Client: The site that interests me has a glutamine on a strand, with leucine, valine and isoleucine side chains nearby. What does a nanobody need there? The target is a phosphatidylglycerol/phosphatidylinositol transfer protein from an unclassified Mortierella.

The target sequence is: MKVNASFVILATAALAVVSAQTGPFTSFADCVTSPTQLTTTSFSLAPVPMCIAKPYCLTTTGTLSTAIIAGAKLAILGKYLQRVVYIDNRDLCTVLAANGTPCPVAAGPITLNMCINVKPNFWPNVPTNFQFQAVNGDGNILFCKAGKIPSFALNL

The starting nanobody is: DVQLVESGGGLVHPGGSLRLSCAASGRTSSISKMGWFRQAPGKDREFVAAINWGSGRTYYADSVQGRFTISRDNDKNSVYLQMNSLKPEDTAVYYCAAAVLLSYTNGESTYDYWGRGTQVTVSS

Structure prediction before any mutation:
Amino acid sequence: MKVNASFVILATAALAVVSAQTGPFTSFADCVTSPTQLTTTSFSLAPVPMCIAKPYCLTTTGTLSTAIIAGAKLAILGKYLQRVVYIDNRDLCTVLAANGTPCPVAAGPITLNMCINVKPNFWPNVPTNFQFQAVNGDGNILFCKAGKIPSFALNL
Amino acid sequence: DVQLVESGGGLVHPGGSLRLSCAASGRTSSISKMGWFRQAPGKDREFVAAINWGSGRTYYADSVQGRFTISRDNDKNSVYLQMNSLKPEDTAVYYCAAAVLLSYTNGESTYDYWGRGTQVTVSS
């Protein structure tokens, strides 16, 4: 299959390259109107499409008004036709530590990478309206981003 | 999925009190906020009260502030609405709602799951 990524999909019969990544998805809007502790200048997700049981990464650049502390949570909510079809809740500090930015994360300018495996079950194979929300250990919202992500592909 | 079951509705005289309960079951560990809405006959459904699960912060519609109290029991995944000094204007079907994501606003669109409702009737 030919993809719109920087990778050439001139697949030969000798080697099946399973990693076909397209450019990052960036069409996100805020899902809260109140102040957030992370003021973002960019927010992206790769790869697209997201594939069952495969990793994806959220990358964001911005400014933290306060440190990210233990107890922070990352919630991933997927909806199709106003129904909840995907829920994934993670310890944000565990995700950040695995990606080189252990908590506490100091206030100020920051780039965060949050790589997560897509849960292995019960997805619709359709464009899904995703919301990604981080809540700090103090109970305040770090960020909330919503985007209509292209359909999940089955992955073997 | 999350299931919400309301109870405690009924008929009460003006000035009386009722306590509504809402029990959540299913994927309840994903809930960040729960609340109450109501719908009087011929009217749009309106916000009544909400409570953030983590912080315990509460929100009230102006029309019920000081008369209604929302509370939670995290061990039972339940919320309660204590309704005091009830007025005929409080007559409505009361709906429990739950949200996966935290929000500082309380529009209907911020809630993901809804109960079937319980009738509250305030009449002399």

Consultant: That is target Gln133, which hydrogen-bonds to the backbone of Leu102 in the binder's CDR3 loop. This loop makes most of the starting contacts, with a little help from CDR1. Numbering is sequential along each chain, with no antibody scheme. All structures here are computed, and each outcome is a prediction from the modelled interface rather than a measurement.

Client: The starting design is our incumbent, the best so far. What do Asp112Tyr and Tyr113Phe in CDR3 do?

Consultant: They are predicted to be harmful. Tyr112 gains a hydrogen bond to the backbone of target Val84 but gives up aspartate's salt bridge with target Lys79. Phe113 loses tyrosine's packing against Val84, and binder Ser30 leaves target Ile87. Together, the losses probably outweigh the gain.

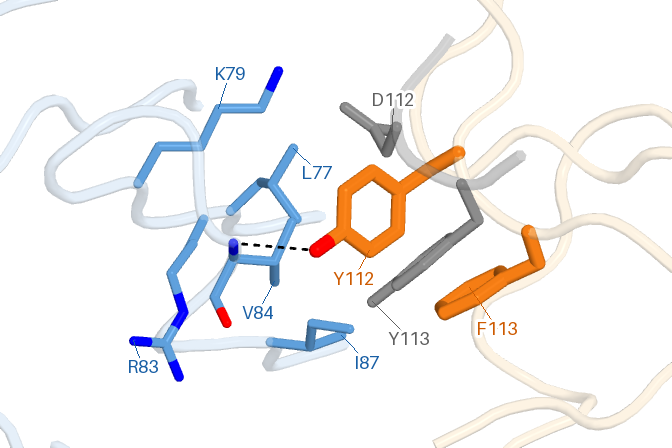
Asp112Tyr and Tyr113Phe, with old side chains gray, new ones orange, and target residues including Lys79, Val84 and Ile87 blue. Here and below, any dashes link polar atoms that lie close in one sampled model; only those that persist from model to model count as bonds in the text.

Client: What about Tyr104Phe with Tyr113Thr, also in CDR3?

Consultant: That pair is predicted to be very harmful, leaving no reliable binding pose. In the incumbent, Tyr104 lies against target Ser34 and Ile141 and hydrogen-bonds to the latter's backbone. Phenylalanine lacks the hydroxyl for that bond, while the shorter Thr113 may not reach target Val84.

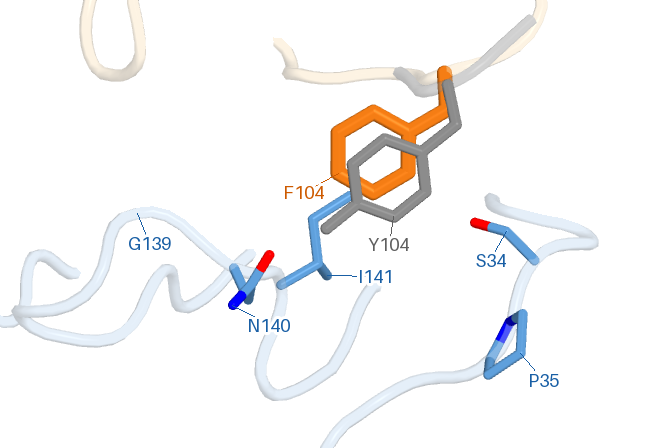
Tyr104Phe laid onto the earlier pose, near target Ser34 and Ile141.

Client: And Tyr104Phe with Arg27Lys in CDR1?

Consultant: Again the prediction is very harmful, with no dependable placement. Binder Arg27 only grazes target Ile87, and lysine keeps its charge. Suspicion falls on the missing hydroxyl common to both trials, although neither isolates it.

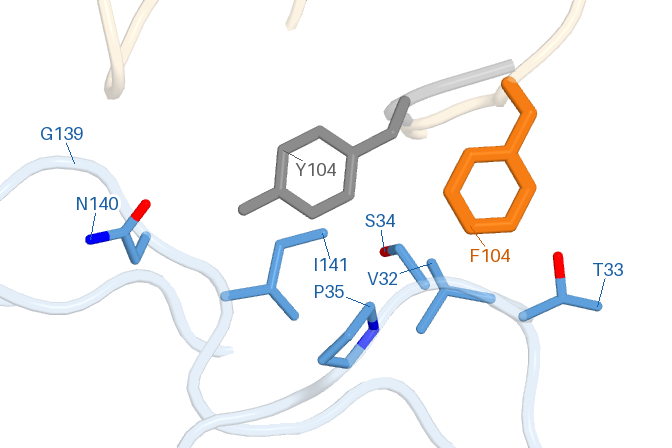
Tyr104Phe beside target Ser34, Asn140 and Ile141.

Client: How do Arg27Trp and, in CDR3, Leu101Ile fare?

Consultant: They are predicted to be helpful, and both enter the incumbent. Trp27 rests against target Ile87 and Lys119, where a broad, neutral ring plausibly suits better than a positive charge. Ile101 keeps leucine's contacts with target Leu77, Gln131 and Gln133. Binder Ser29 gains a backbone hydrogen bond to target Asn89, while binder Asp112 leaves target Val84. The credit belongs to the pair.

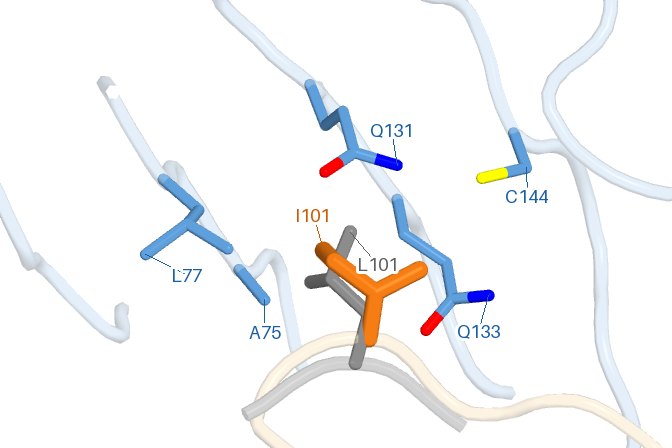
Leu101Ile among target Leu77, Gln131 and Gln133.

Client: What happens with Ser29Arg in CDR1 and Tyr104Asp?

Consultant: The combination is predicted to be harmless but no better, so the incumbent stays. Asp104 trades tyrosine's contacts with target Asn140 and Ile141 for packing on target Val32 and Thr33 and hydrogen bonds to Thr33 and Ser34. Arg29 loses the backbone bond to target Asn89, and binder Leu102 leaves target Val135. Gains and losses may cancel.

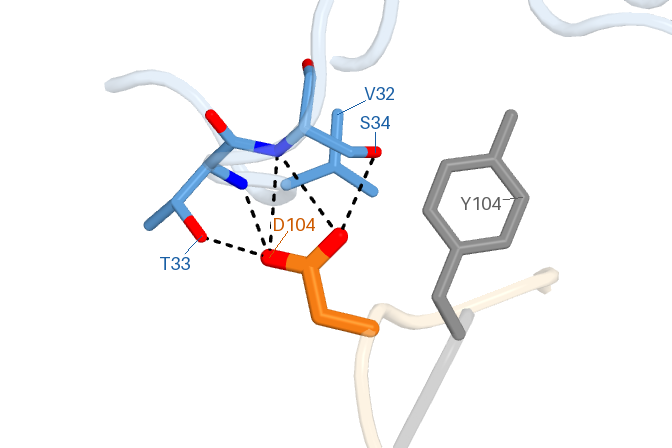
Tyr104Asp near target Val32, Thr33 and Ser34, with the old binder laid onto the new pose.

Client: Suppose Tyr104Asp comes with Asp112Thr.

Consultant: This is predicted to be helpful, and both mutations carry forward. Asp104 again settles against target Val32 and Thr33, bonding to the threonine's backbone and side chain, whose donor groups should suit a carboxylate. Thr112 gives up the salt bridge to target Lys79. Binder Trp27 gains target Asp88 and Asn89, and binder Ser29 switches its backbone bond to target Lys73, though binder Ser30 and Val100 lose packing. The benefit may come from this wider rearrangement.

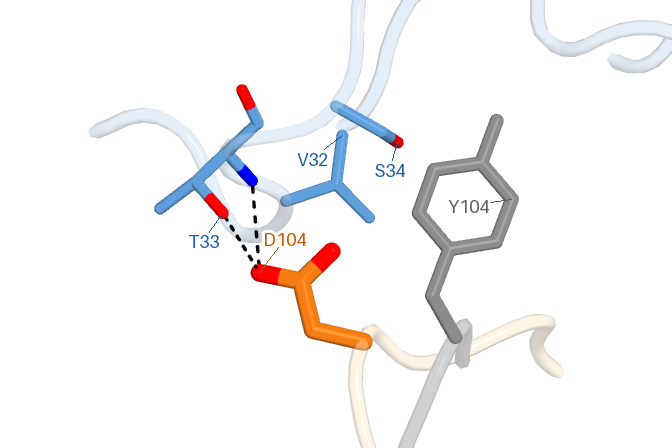
Tyr104Asp beside target Val32, Thr33 and Ser34, with the old binder superimposed on the new pose.

Client: What of Ser55Val in CDR2 and Ser109Tyr in CDR3?

Consultant: They are predicted to be very harmful, and the binder cannot be placed with confidence. In the incumbent, Ser55 sits against target Gly139 and Ser109 brushes target Lys79. Either larger side chain might crowd its surroundings.

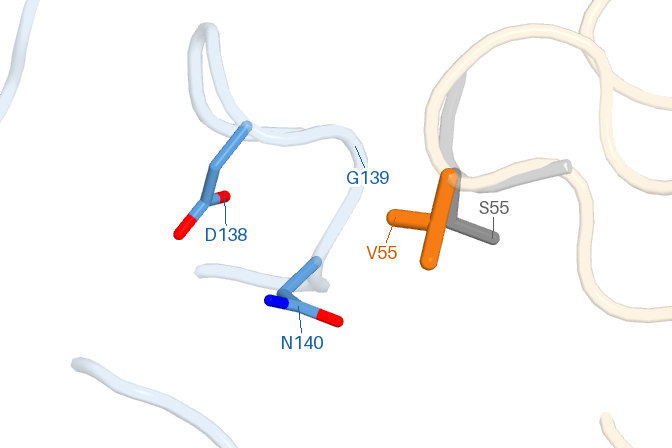
Ser55Val laid onto the earlier pose, near target Asp138, Gly139 and Asn140.

Client: How about Leu102Thr with Asp104Phe?

Consultant: The predicted effect is severely harmful, with no trustworthy pose. Threonine offers less nonpolar surface where Leu102 covers target Val135 and Ile141, and phenylalanine cannot replace aspartate's hydrogen bonds to target Thr33. Either loss could be responsible.

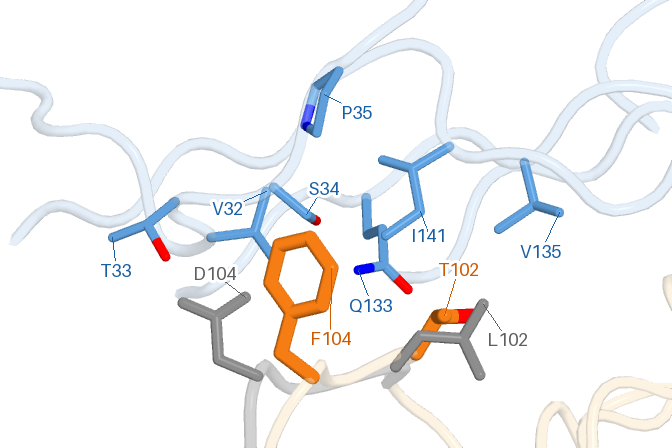
Leu102Thr and Asp104Phe laid onto the earlier pose, near target Thr33, Val135 and Ile141.

Client: And Ile31Gln in CDR1 with Ser55His?

Consultant: That trial is predicted to be harmful. Gln31 loses isoleucine's faint touch on target Lys73, while His55 still meets target Gly139. Binder Trp27 comes away from target Ile87 and Asp88, which may cost more than new contacts from binder Ser30 and Tyr113 return.

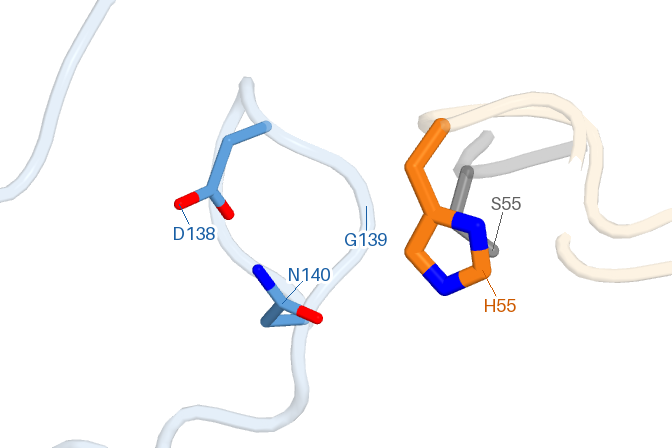
Ser55His beside target Asp138, Gly139 and Asn140.

Client: What do Ser29Asp and Asp104His give?

Consultant: A very harmful prediction, with the binding arrangement unresolved. Histidine may fit poorly where aspartate bonds to target Thr33. Binder Ser29 holds target Lys73 through its backbone, so an acidic side chain need not help, and target Asp91 might repel it.

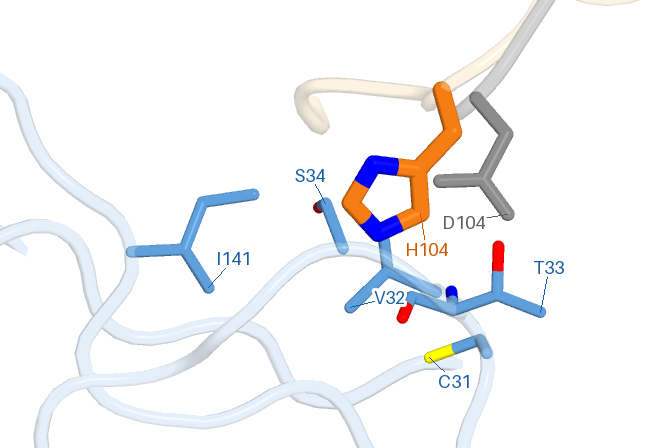
Asp104His laid onto the earlier pose, near target Val32, Thr33 and Ser34.

Client: What about Trp27Arg with Ser55Ile?

Consultant: These are predicted to be very harmful, and no convincing pose emerges. The ring covering target Ile87, Asp88 and Asn89 is gone, and position 55 again carries a branched side chain that may be too bulky beside target Gly139. This trial cannot separate the two.

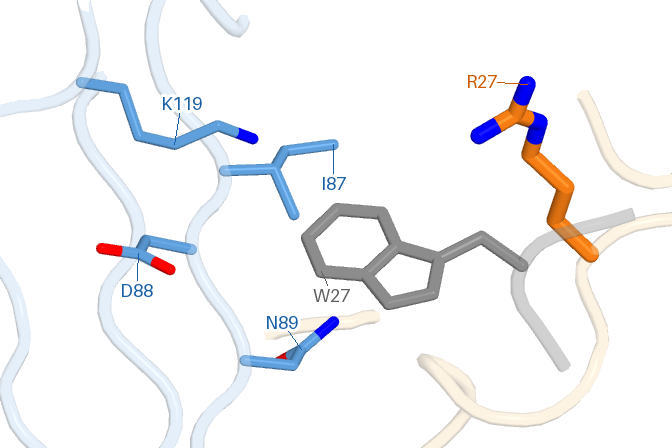
Trp27Arg near target Ile87, Asp88, Asn89 and Lys119.

Client: How do Ser55Thr and Leu102Phe compare with the incumbent?

Consultant: They are predicted to be harmful. Phe102 keeps the backbone bond to target Gln133 and the contact with Ile141 but loses Val135, and Thr55 only skims target Gly139 and Asn140. The looser fit apparently outweighs gains elsewhere, including a hydrogen bond from binder Asp104 to target Ser34.

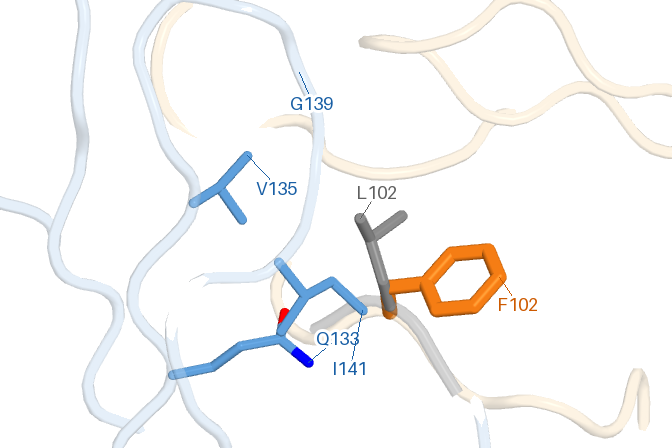
Leu102Phe beside target Gln133, Val135 and Ile141.

Client: And Trp27Thr with Leu102Asn?

Consultant: Strongly harmful, by prediction, and the pose is uncertain. Both mutations put small polar groups where hydrophobic ones lie, probably weakening the packing on target Ile87 at one patch and on Val135 and Ile141 at the other.

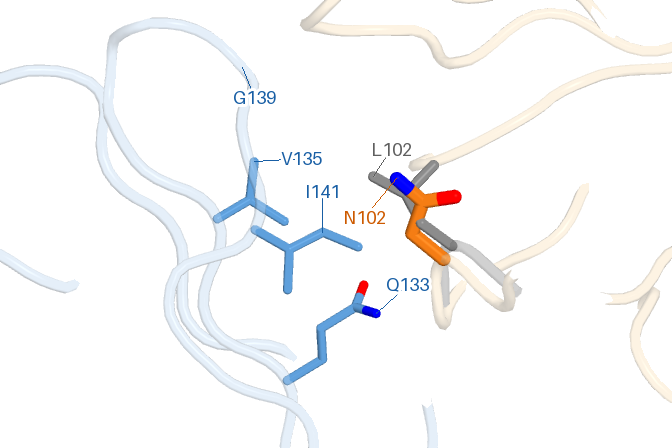
Leu102Asn near target Gln133, Val135 and Ile141.

Client: What follows from Ser30Ile in CDR1 and Leu102Ile?

Consultant: They are predicted to be very harmful, with no reliable complex to inspect. Isoleucine branches closer to the backbone than leucine, which could disturb the bond to target Gln133. Alternatively, there may be little room at binder Ser30, which lightly touches target Asn89.

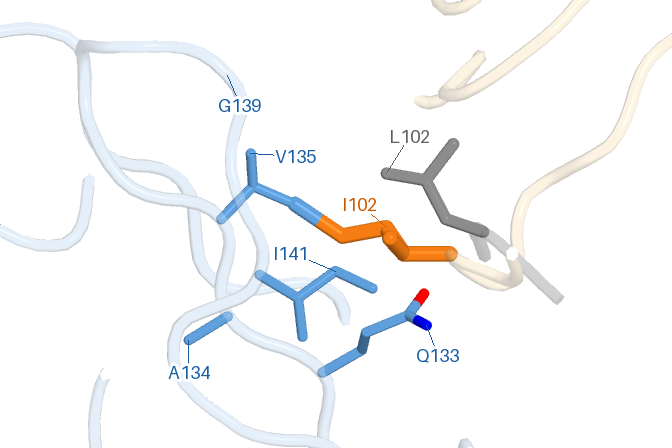
Leu102Ile beside target Gln133, Ala134, Val135 and Ile141.

Client: What about Ser29Arg and Lys33Arg, both in CDR1?

Consultant: The pair is predicted to be helpful and joins the incumbent. Arg29 keeps the backbone bond to target Lys73, and its long side chain now lies along target Asn89 and hydrogen-bonds to that residue's backbone. This is a plausible source of the gain. Binder position 33 makes no stable target contact before or after, though an indirect contribution remains possible.

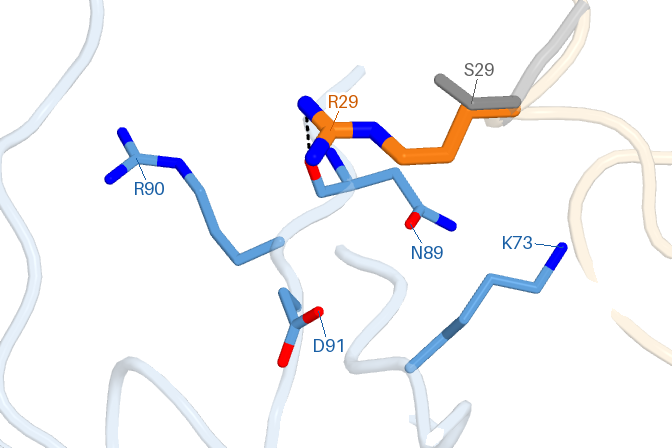
Ser29Arg among target Lys73, Asn89, Arg90 and Asp91.

Client: How does Trp27Arg do with Arg29Gln?

Consultant: It is predicted to be harmless, about level with the incumbent, which stays. Arg27 loses tryptophan's packing and sits near the like charge of target Lys119, while Gln29 keeps only the backbone bond to target Lys73. Binder Ser30 picks up target Asn89, but the contacts do not really explain this tolerance. It does cast more suspicion on Ser55Ile in the earlier Trp27Arg trial.

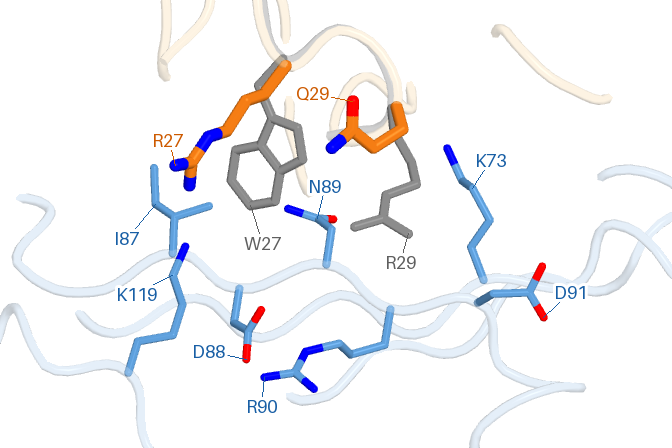
Arg29Gln and Trp27Arg near target Lys73, Ile87, Asn89 and Lys119.

Client: And Ser30Phe with Leu102Phe?

Consultant: That is predicted to be very harmful, leaving the binder without a clear placement. Leu102Phe retains a pose when paired with Ser55Thr, so a ring at position 30, near target Asn89, may compound an imperfect fit beside target Ile141.

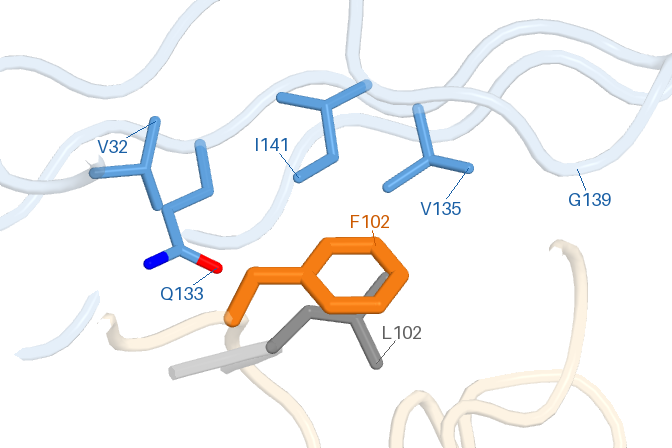
Leu102Phe near target Gln133, Val135 and Ile141.

Client: What do Trp27Phe and Ile101Asn do?

Consultant: They are predicted to be very harmful, with no credible pose. Asparagine removes the hydrophobic side chain lying against target Leu77 and Gln133, and phenylalanine shrinks the ring over target Ile87. Since position 27 can tolerate arginine, Ile101Asn seems the likelier cause.

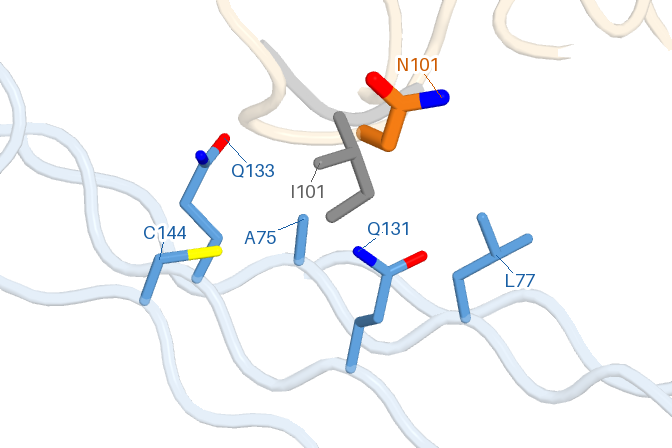
Ile101Asn laid onto the earlier pose, near target Leu77, Gln131 and Gln133.

Client: Which design comes out best overall?

Consultant: The one carrying Arg27Trp, Ser29Arg, Lys33Arg, Leu101Ile, Tyr104Asp and Asp112Thr. It is predicted to be far better than the start, with a confidently modelled interface.

Its sequence is: DVQLVESGGGLVHPGGSLRLSCAASGWTRSISRMGWFRQAPGKDREFVAAINWGSGRTYYADSVQGRFTISRDNDKNSVYLQMNSLKPEDTAVYYCAAAVILSDTNGESTYTYWGRGTQVTVSS

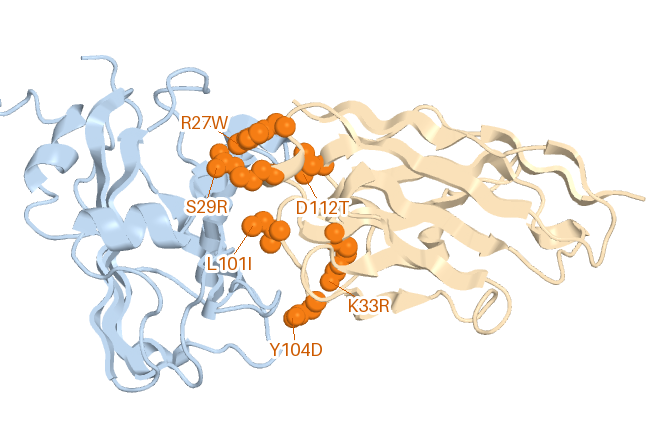
The whole final complex, with the target pale blue, the binder pale orange and side chains that differ from the start as orange spheres.

Client: So what does this target want from a binder?

Consultant: The predictions favor an aliphatic centre in CDR3: isoleucine or leucine at 101 against target Leu77, and leucine at 102 against target Ile141, with its backbone bonded to target Gln133. Binder Val100 and Thr112 add packing on target Ile87 and Val84, respectively. At 104 they favor a hydrogen-bonding side chain, either aspartate reaching target Thr33 or, in the earlier arrangement, tyrosine reaching target Ile141.

In CDR1 they favor backbone bonds from positions 29 and 31 to target Lys73, with Trp27 and Arg29 covering the target strand from Ile87 to Asn89, although Arg27 with Gln29 does about as well. In CDR2 they favor a small serine at 55 against target Gly139.

They disfavor replacing Leu102, enlarging Ser30 or Ser55, phenylalanine or histidine at 104, and asparagine at 101. Each of those warnings is inferred from paired mutations, so the ones that recur deserve the most weight.